# Designing an antibody against a bacterial DUF2188 protein

The target is a bacterial DUF2188 domain-containing protein, and the sequence used here may be just one domain of it.

Target sequence: MTIKNQHVTPHPSGGWQIKGAGNSRATLKTATQLEAVNRATQIAQNQKSELIIHRKNGQIREKNSYGNDKFPPRG

The binder is an antibody Fv, made of the variable domains of a heavy chain (HC) and a light chain (LC).

Starting design: VH: QVQLKESGPGLVAPSQSLSITCTVSGFSLTDYSVHWVRQPPGKGLEWLGVITADGDTDYNSALMSRLSINRDNSKSQVFLKLNSLQTDDTAIYYCARTKSLLQLYFDYWGQGTLVTVSA VL: DIQMTQSPASLSASVGETVTITCRASENVFRKLAWYQHKQGKSPQLLVYNADNLAEGVPSRFSGSGSGTQFSLKINSLQPEDFGSYYCQHGLLLPLTFGGGTKLEIK

Predicted starting complex, target first:
């Protein structure tokens, strides 16, 4: 099973989109980046993958991982 | 150097509207998100909503029918409006900022402004 | 919405003691957990972000720990200025929610 990182990118027709890595079709299109980020967080969390958000110019803005992280208390 | 300061009406009658202004300095509203948080007397902190650096908004679902957040970037001001006030809207209202869309912790807060809703 | 349950609601301690405050999230928030100090008449102040990172200017006697759904704030060697209220807050996604608070009082 391939884990697909989730990308929040500008949509070509305006607004924002959420896409799994390597997919040609968006999982969801939203009017705002805020809405896309909130929804994509849930997807990446559920799939234990990374979330990558992009600026309007396409460059990576921020990343977060929801998979393979260890959760024991430190110290 | 980073500062946020709330300015509100103090006392407001029920059924009227509340307007609070958050004036910021030391940063641009186009670089940071500003949130509103309130604390009713004797109670904890309640998140009300946000306006992001890009101007997008989201609201606490319990209040979203009465609540709006706007801004004027040229004046470095963020505005909270809460309609149809009830006495349980009495609280200290704070504005606070977050660093980014994935860094959702409040590094700077305003001093707060008390709003009392009373007949 | 993610609910944050904080305990204890109040705590009495003496200067020099060590105390621990806990916070439980209703769902996995990973390490997206912040702690604030709130003294009456003042604004909240960030103590810890991302579970265990001390905010700028916060004394090293404060420390945060935990991940997932269980988190703690530890205050070693309490000072007079440490008395007040403490809140946890998850920062995973909107809406943001806070714990109910812990009032730390002089014994």
């Amino acid at each position: 099973m391939t884990i697909k990182n989730q990308h929040v990118t500008p949509h070509p027709s305006g607004g924002w989109q959420i896409k799994g890595a390597g997919n040609s079709r968006a999982t969801l299109k939203t009017a705002t980046q805020l809405e896309a980020v909130n929804r994509a967080t849930q997807i990446a969390q559920n799939q234990k993958s990374e979330l990558i958000i992009h600026r309007k110019n396409g460059q990576i803005r921020e990343k977060n991982s929801y998979g393979n992280d260890k959760f024991p208390p430190r110290g | 150097q980073v500062q946020l300061k709330e300015s509100g009406p103090g006392l407001v009658a029920p059924s009227q509207s509340l307007s609070i202004t958050c004036t910021v300095s030391g940063f641009s509203l186009t670089d940071y998100s500003v949130h509103w948080v309130r604390q009713p007397p004797g109670k904890g902190l309640e998140w009300l909503g946000v306006i992001t650096a890009d101007g997008d908004t989201d609201y606490n679902s319990a209040l979203m029918s009465r609540l709006s957040i706007n801004r004027d970037n040229s004046k470095s001001q963020v505005f909270l409006k809460l309609n149809s006030l009830q006495t349980d809207d009495t609280a200290i209202y704070y504005c606070a900022r977050t660093k980014s869309l994935l860094q959702l912790y409040f590094d700077y807060w305003g001093q707060g402004t008390l709003v009392t809703v009373s007949a | 919405d993610i609910q944050m349950t904080q305990s204890p609601a109040s705590l009495s301690a003496s200067v020099g003691e060590t105390v621990t405050i806990t916070c439980r999230a209703s769902e996995n928030v990973f390490r997206k957990l912040a702690w604030y100090q709130h003294k009456q008449g003042k604004s909240p102040q960030l103590l810890v972000y991302n579970a265990d990172n001390l905010a700028e200017g916060v004394p090293s006697r404060f420390s945060g720990s935990g991940s997932g759904t269980q988190f703690s704030l530890k205050i070693n060697s309490l000072q007079p200025e440490d008395f007040g209220s403490y809140y946890c807050q998850h920062g995973l996604l909107l809406p943001l929610t806070f714990g109910g608070g812990t009032k730390l009082e002089i014994k």

The site on the target has a helical side, including Gln33, Leu34, Asn38, Thr41 and Gln45, and a strand side, including Leu51, Ile53 and Arg61 through Asn64. Loops contribute residues such as Thr32, Tyr66 and Arg74.

Binder residues carry an HC or LC label, and unlabelled residues belong to the target. Numbering runs sequentially along each chain and follows no antibody scheme. All structures and binding outcomes here are computed, not measured. Each round makes replacements in the best design so far, called the parent, and is compared with it.

Round 1. Problem: Does HC D56Y/LC L92Y do anything to binding? Solution: Yes, it greatly weakens predicted binding. In the parent, HC Asp56 rests against Thr32 and Leu34, and LC Leu92 against Thr41. The variant cannot be placed reliably on the target, so there are no new contacts to read. A tyrosine ring may be too bulky at one or both positions.

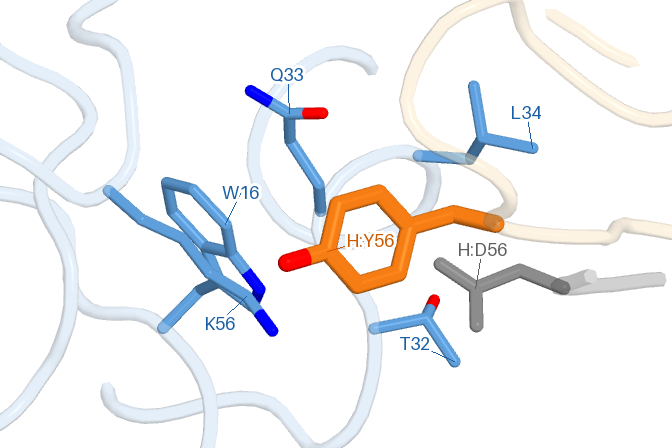
HC D56Y near target Trp16, Thr32, Gln33 and Leu34, with the old side chain gray, the new one orange and target residues blue. Dashes in these pictures mark polar contacts in a single prediction; the description keeps to bonds found in a majority of the models.

Round 2. Problem: Does LC F30N improve or worsen binding? Solution: It improves predicted binding by a large margin, and the variant becomes the parent. LC Phe30 in CDR-L1 lies against Gln45 and Tyr66, whereas asparagine only grazes these two and Ser65. Meanwhile, LC Leu92 gains contact with Gln45. One reading is that removing the rigid ring lets the neighbouring loop settle against the helix.

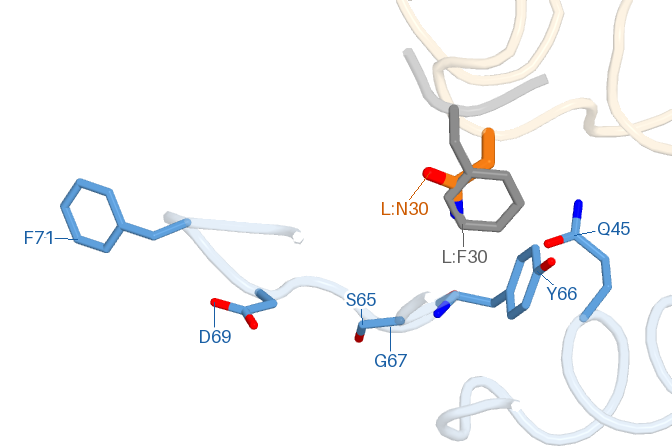
LC F30N with target Gln45, Ser65 and Tyr66.

Round 3. Problem: What is the binding consequence of HC T52D? Solution: Predicted binding is sharply reduced, so the parent stays. HC Thr52 in CDR-H2 sits against Leu34, but aspartate finds no lasting partner, and the salt bridge from HC Asp54 to Arg61 disappears too. A carboxylate is costly to strip of water, which probably makes it a poor neighbour for leucine at this spot.

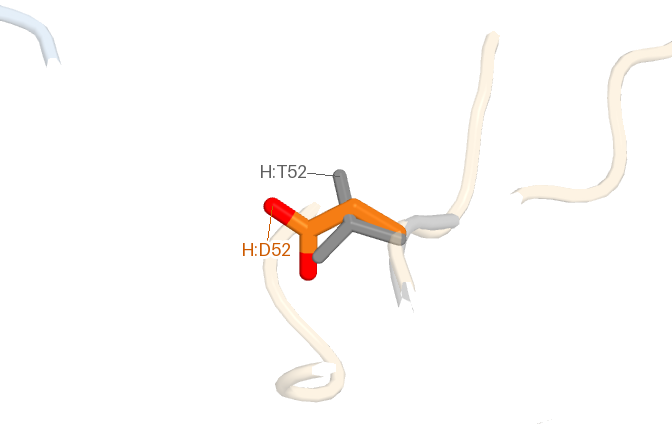
HC T52D, with the old binder overlaid on the new pose and no target residue near enough to draw.

Round 4. Problem: Is it fair to say that HC L101M/LC N28T outperforms the parent? Solution: No, it is predicted to underperform. HC Leu101 in CDR-H3 spans Gln33 on the helix and Ile53 and Arg61 on the strands. Methionine touches only the helix, at Gln33, Leu34 and Val37, and HC Leu102 loses Leu51. LC Thr28 keeps the backbone hydrogen bond to Gln45 and adds packing there. Lost strand contact is a plausible cause, though neither replacement is tested alone.

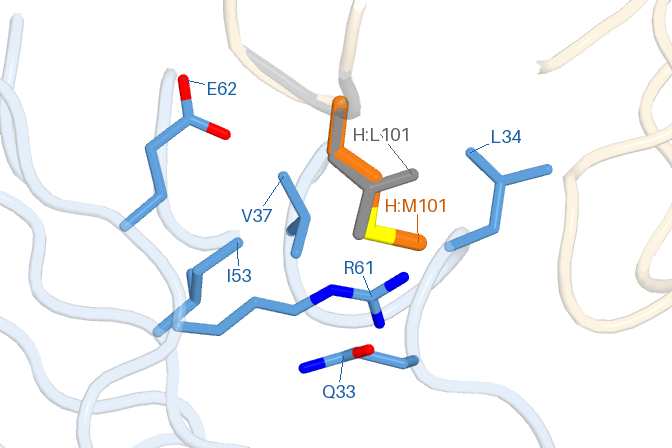
HC L101M among target Gln33, Leu34, Val37, Ile53 and Arg61.

Round 5. Problem: Does LC L92F change binding at all? Solution: Not really; the prediction is neutral and the parent stays. LC Leu92 in CDR-L3 contacts Thr41, Gln45 and Tyr66, while phenylalanine makes a backbone hydrogen bond to Asn38 in a shifted pose. The HC gains contacts with Arg61, Gln33 and Trp16, but its CDR-H3 loses contacts with Arg61, Leu51 and Glu62. These changes appear to cancel.

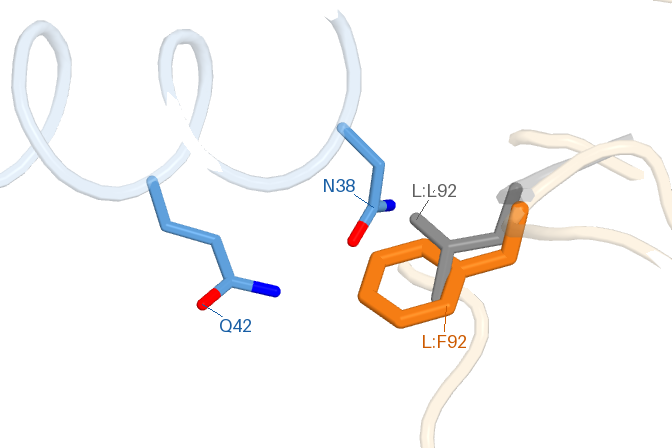
LC L92F near target Asn38 and Gln42, with the old binder overlaid on the new pose.

Round 6. Problem: Does HC L102M/LC L93H help or hurt binding? Solution: Neither; it looks neutral in the model and is not kept. HC Met102 retains leucine's contacts with Leu51, Ile53 and Glu62, trades Lys63 for Asn64 and loses the backbone hydrogen bond to Glu62. LC His93 meets Asn38 where leucine meets Thr41 and Gln42. The binder shifts much as in round 5, and new HC contacts may offset losses such as the bond from LC Asn28 to Gln45.

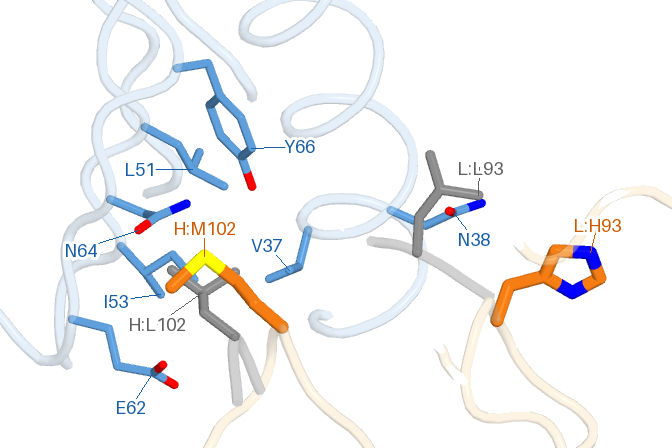
HC L102M/LC L93H with target Asn38, Leu51, Ile53, Glu62 and Asn64.

Round 7. Problem: What does HC S100G/LC V29I mean for binding? Solution: Predicted binding is essentially unaltered, and the parent stands. HC Ser100 hydrogen-bonds to Glu62, which glycine, lacking a hydroxyl, merely brushes. LC residue 29 hardly reaches Gln45 as either valine or isoleucine. The serine's bond seems dispensable, perhaps because water can take its place.

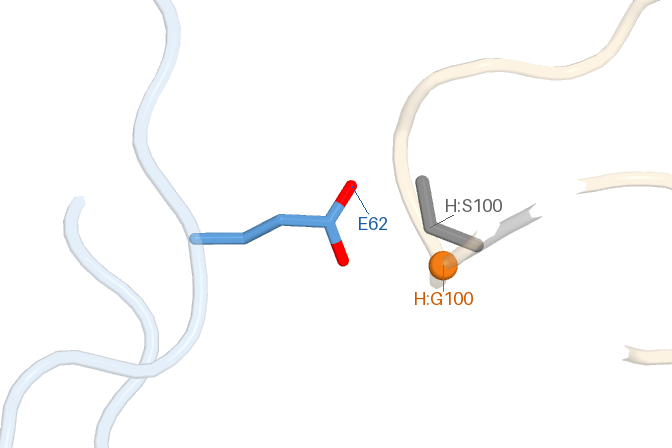
HC S100G beside target Glu62.

Round 8. Problem: Does HC L102Y/LC L94S outperform the parent? Solution: No, its modelled binding is weaker. HC Tyr102 touches Glu62 and Asn64 but gives up leucine's hold on Leu51 and Ile53 and its backbone bond to Glu62. LC Leu94 lies against Leu34 and Asn38, with a backbone bond to the latter, and serine keeps none of this. The pose also moves. Both replacements shed hydrophobic contact, so either could be responsible.

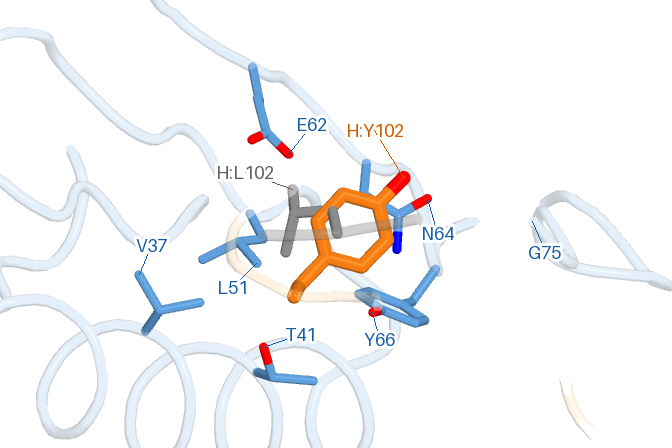
HC L102Y with target Val37, Leu51, Glu62 and Asn64.

Round 9. Problem: Does HC T57N/L102P have any effect on binding? Solution: Yes, predicted binding is far weaker. In the parent, HC Thr57 only skims Leu34, while HC Leu102 nestles against the strands and bonds to Glu62 through its backbone. The variant has no dependable pose. Proline restricts loop shape and lacks an amide hydrogen, making it the likelier culprit, although the pair cannot prove that.

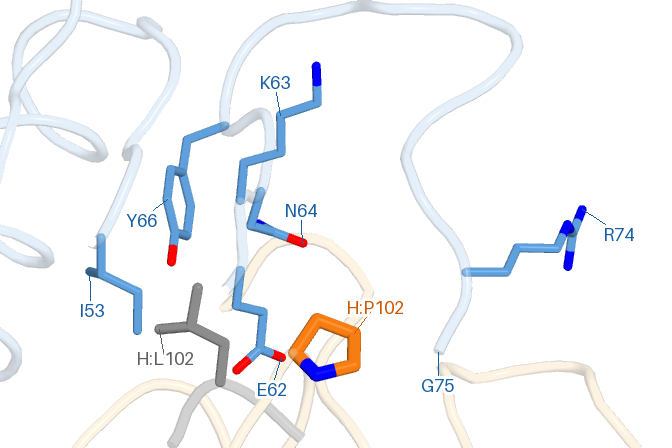
HC L102P overlaid on the parent's pose, near target Ile53, Glu62, Lys63 and Asn64.

Round 10. Problem: Is binding better or worse with LC N30R/K32Y? Solution: Worse, according to the prediction. LC Arg30 leans on Gln45, which asparagine only grazes, but LC Tyr32 loses lysine's hydrogen bond to Asn64 and finds no stable substitute. LC Leu92 lets go of Thr41 and Tyr66, and HC Leu101 of Arg61. New CDR-H2 contacts with Gln33 apparently fail to cover these losses.

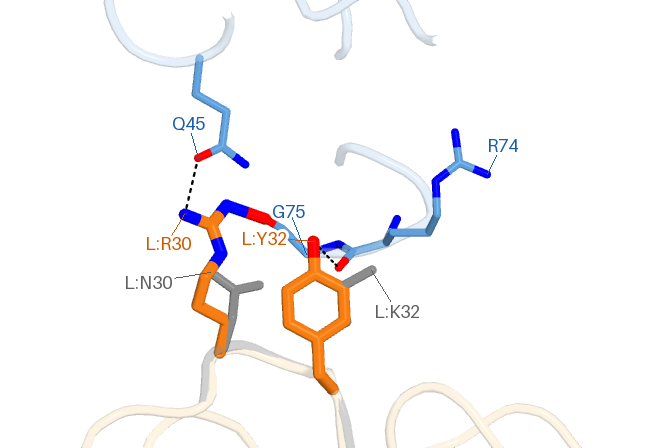
LC N30R/K32Y near target Gln45, Arg74 and Gly75, with the old binder overlaid on the new pose.

Round 11. Problem: How does binding respond to HC D56W/L102H? Solution: It is greatly reduced in the model. The parent uses HC Asp56 against Thr32 and Leu34, and HC Leu102 against the patch around Leu51 and Ile53. With no trustworthy placement for the variant, any explanation is tentative: tryptophan may crowd the start of the helix, and histidine may be too polar for the patch.

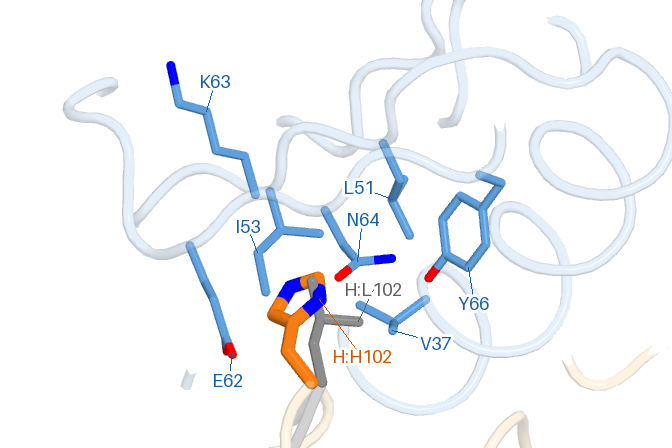
HC L102H overlaid on the parent's pose, near target Leu51, Ile53, Glu62 and Lys63.

Round 12. Problem: Is it true that HC A53D/D58M outperforms the parent? Solution: Yes, it is predicted to bind better and becomes the new parent. HC Ala53 scarcely reaches Arg61, whereas aspartate forms a salt bridge with it. HC Asp58 only skims Leu34, whereas methionine packs against Leu34 and Glu35 and removes a negative charge near that glutamate. Elsewhere, HC Leu102 gains Asn64, HC Leu101 loses Gln33 and LC Leu92 loses Tyr66. Both replacements look chemically well matched, and the credit cannot be divided.

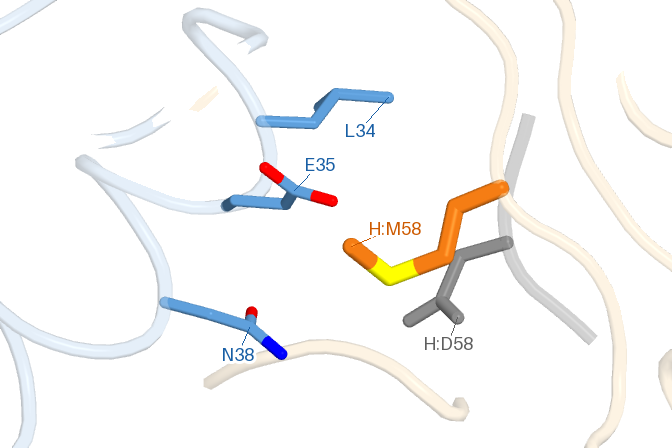
HC D58M with target Leu34, Glu35 and Asn38.

Round 13. Problem: Does HC L102I/LC K32Y make a difference to binding? Solution: Not really; it is predicted to be neutral and is not kept. HC Ile102 preserves leucine's contacts except Lys63, as suits a similar aliphatic side chain. This time LC Tyr32 maintains the hydrogen bond to Asn64 and also meets Tyr66. LC Leu92 regains Tyr66 while HC Leu101 loses Ile53, which suggests an even trade.

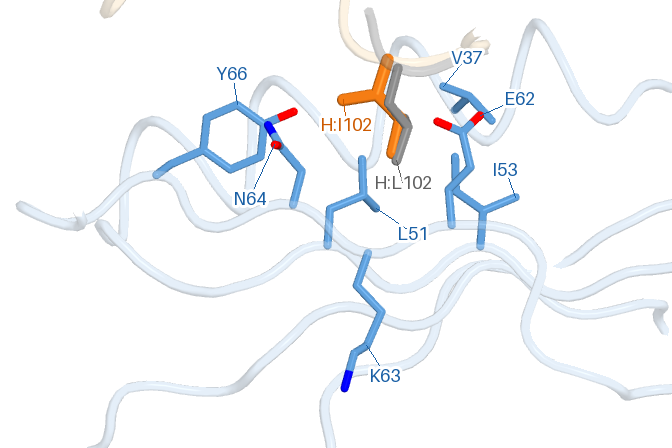
HC L102I with target Leu51, Ile53, Glu62, Lys63 and Asn64.

Round 14. Problem: Does HC Q103A/LC V29I strengthen or weaken binding? Solution: Neither; computed binding is about the same, so the parent stays. HC Gln103 lightly touches Asn64, and alanine lightly touches Glu62. LC residue 29 again remains at the fringe of Gln45. Neither position seems to bear much load in this parent.

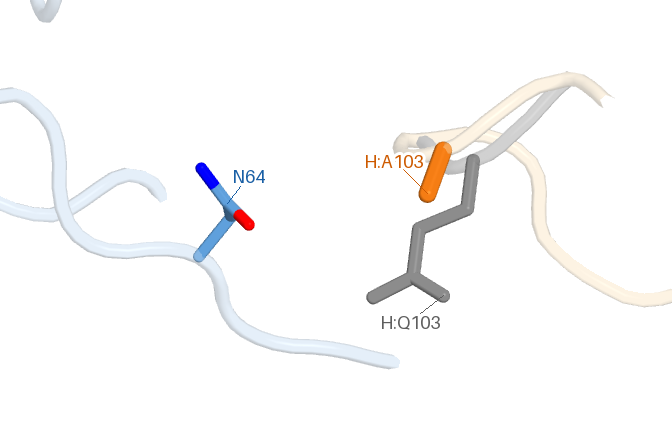
HC Q103A beside target Asn64.

Round 15. Problem: What happens to binding with HC L101R/L102R? Solution: Predicted binding falls steeply. Many of the leucines' contacts survive: HC Arg101 still meets Ile53 and adds a hydrogen bond to Gln33, and HC Arg102 still covers Leu51 and Ile53. However, HC Arg101 puts a positive charge close to Arg61, and LC Lys32 loses its bond to Asn64. Repulsion and the cost of burying charge on a hydrophobic surface probably outweigh the contacts.

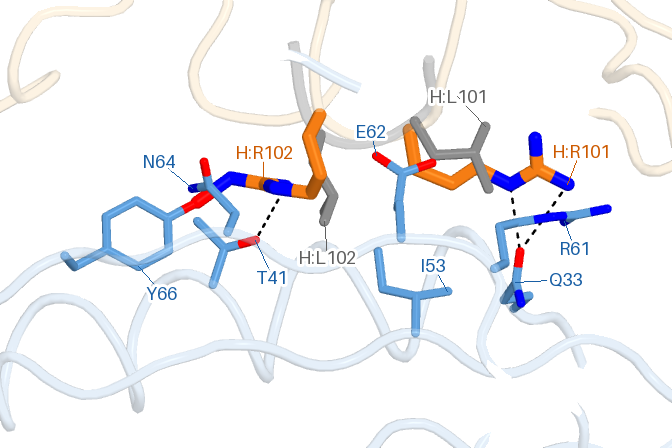
HC L101R/L102R with target Gln33, Ile53, Arg61, Glu62 and Asn64.

Round 16. Problem: Can we say that HC D54L/LC K32Q outperforms the parent? Solution: Yes, modelled binding improves, and this variant takes over as parent. HC Leu54 exchanges aspartate's salt bridge with Arg61 for packing against Gln33, and LC Gln32 keeps the hydrogen bond to Asn64 without lysine's charge. HC Asp56 gains a bond to the Leu34 backbone, HC Met58 reaches Asn38 and HC Leu101 reaches Val37. The pair may seat the helix more snugly, with HC Asp53 still available to partner Arg61.

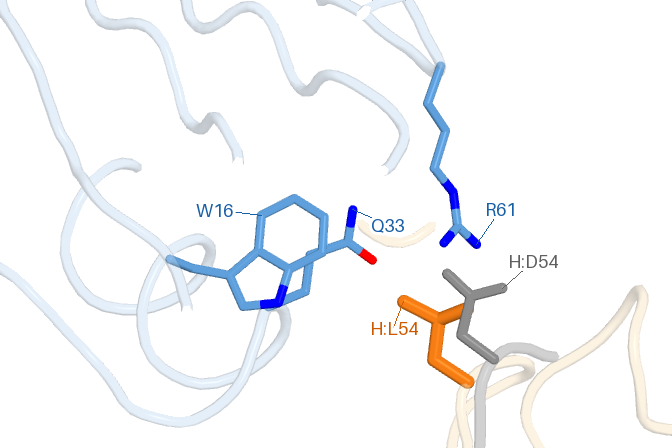
HC D54L with target Trp16, Gln33 and Arg61.

Round 17. Problem: Does LC R31D affect binding at all? Solution: Not appreciably in the prediction, and the parent is retained. LC Arg31 sits near the similarly charged Arg74, and aspartate turns that encounter into a salt bridge. The contacts do not explain the flat result, though a charge pair so near the target's C-terminus may be too mobile or exposed to matter.

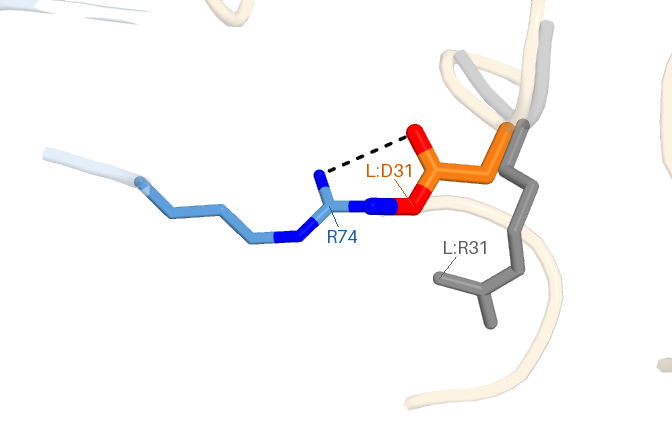
LC R31D beside target Arg74.

Round 18. Problem: Does HC Q103N/LC N30R improve or worsen binding? Solution: Neither; it is predicted to be on par and is not carried forward. HC Gln103 now hydrogen-bonds to Asn64, and asparagine bonds to the Pro73 backbone instead. LC Arg30 swaps asparagine's bond to Gln45 for bonds to the backbone of Tyr66 and Gly67, plus packing against Tyr66. LC Leu92 loses Gln45. The contacts seem to be redistributed with no net benefit.

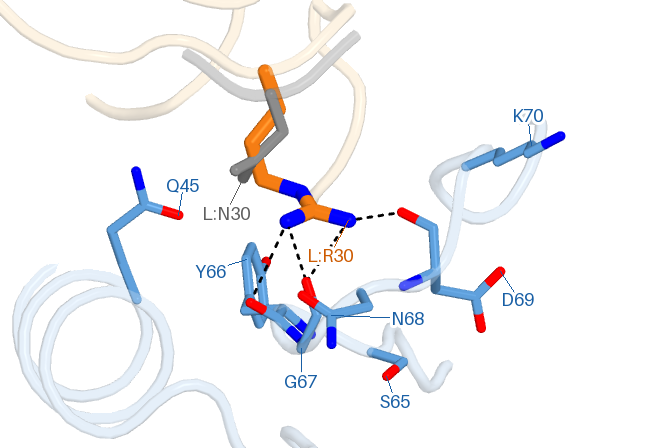
LC N30R with target Gln45, Tyr66 and Gly67.

The best design overall is the variant from round 16, carrying HC A53D/D54L/D58M and LC F30N/K32Q. It is predicted to bind far better than the start, and its interface is modelled with confidence.

Final design: VH: QVQLKESGPGLVAPSQSLSITCTVSGFSLTDYSVHWVRQPPGKGLEWLGVITDLGDTMYNSALMSRLSINRDNSKSQVFLKLNSLQTDDTAIYYCARTKSLLQLYFDYWGQGTLVTVSA VL: DIQMTQSPASLSASVGETVTITCRASENVNRQLAWYQHKQGKSPQLLVYNADNLAEGVPSRFSGSGSGTQFSLKINSLQPEDFGSYYCQHGLLLPLTFGGGTKLEIK

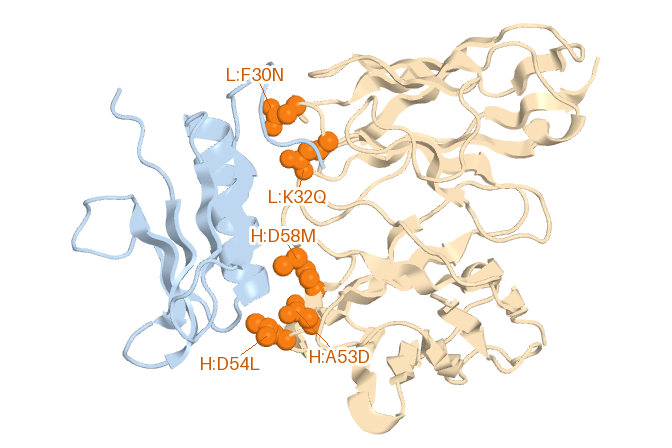
The whole final complex, with the target pale blue, the binder pale orange and side chains that differ from the start as orange spheres.

On the target's strands, the predictions favor aliphatic side chains from CDR-H3. HC Leu101 links Val37 to Ile53 and Arg61, while HC Leu102 covers Leu51 and Ile53. Isoleucine and methionine appear tolerable at HC 102. Variants with tyrosine, histidine, proline or arginine there all fare worse, although each carries a second replacement.

Around Leu34, they favor threonine at HC 52, leucine at HC 54 and methionine at HC 58, with HC Asp56 bonding to the helix backbone and HC Asp53 pairing with Arg61. Leucines at LC 92 to 94 follow the helix toward Gln45. In CDR-L1, the preferred design uses neutral amides, LC Asn30 and LC Gln32, to hydrogen-bond with Gln45 and Asn64.

The clearest things to avoid, each isolated by a single replacement, are phenylalanine at LC 30 and aspartate at HC 52. Paired replacements also argue against large rings at HC 56, serine at LC 94 and positive charge beside Arg61. Overall, the predictions favor keeping the hydrophobic patches at Leu34 and Leu51/Ile53 well covered, while an extra salt bridge to Arg74 brings no evident gain.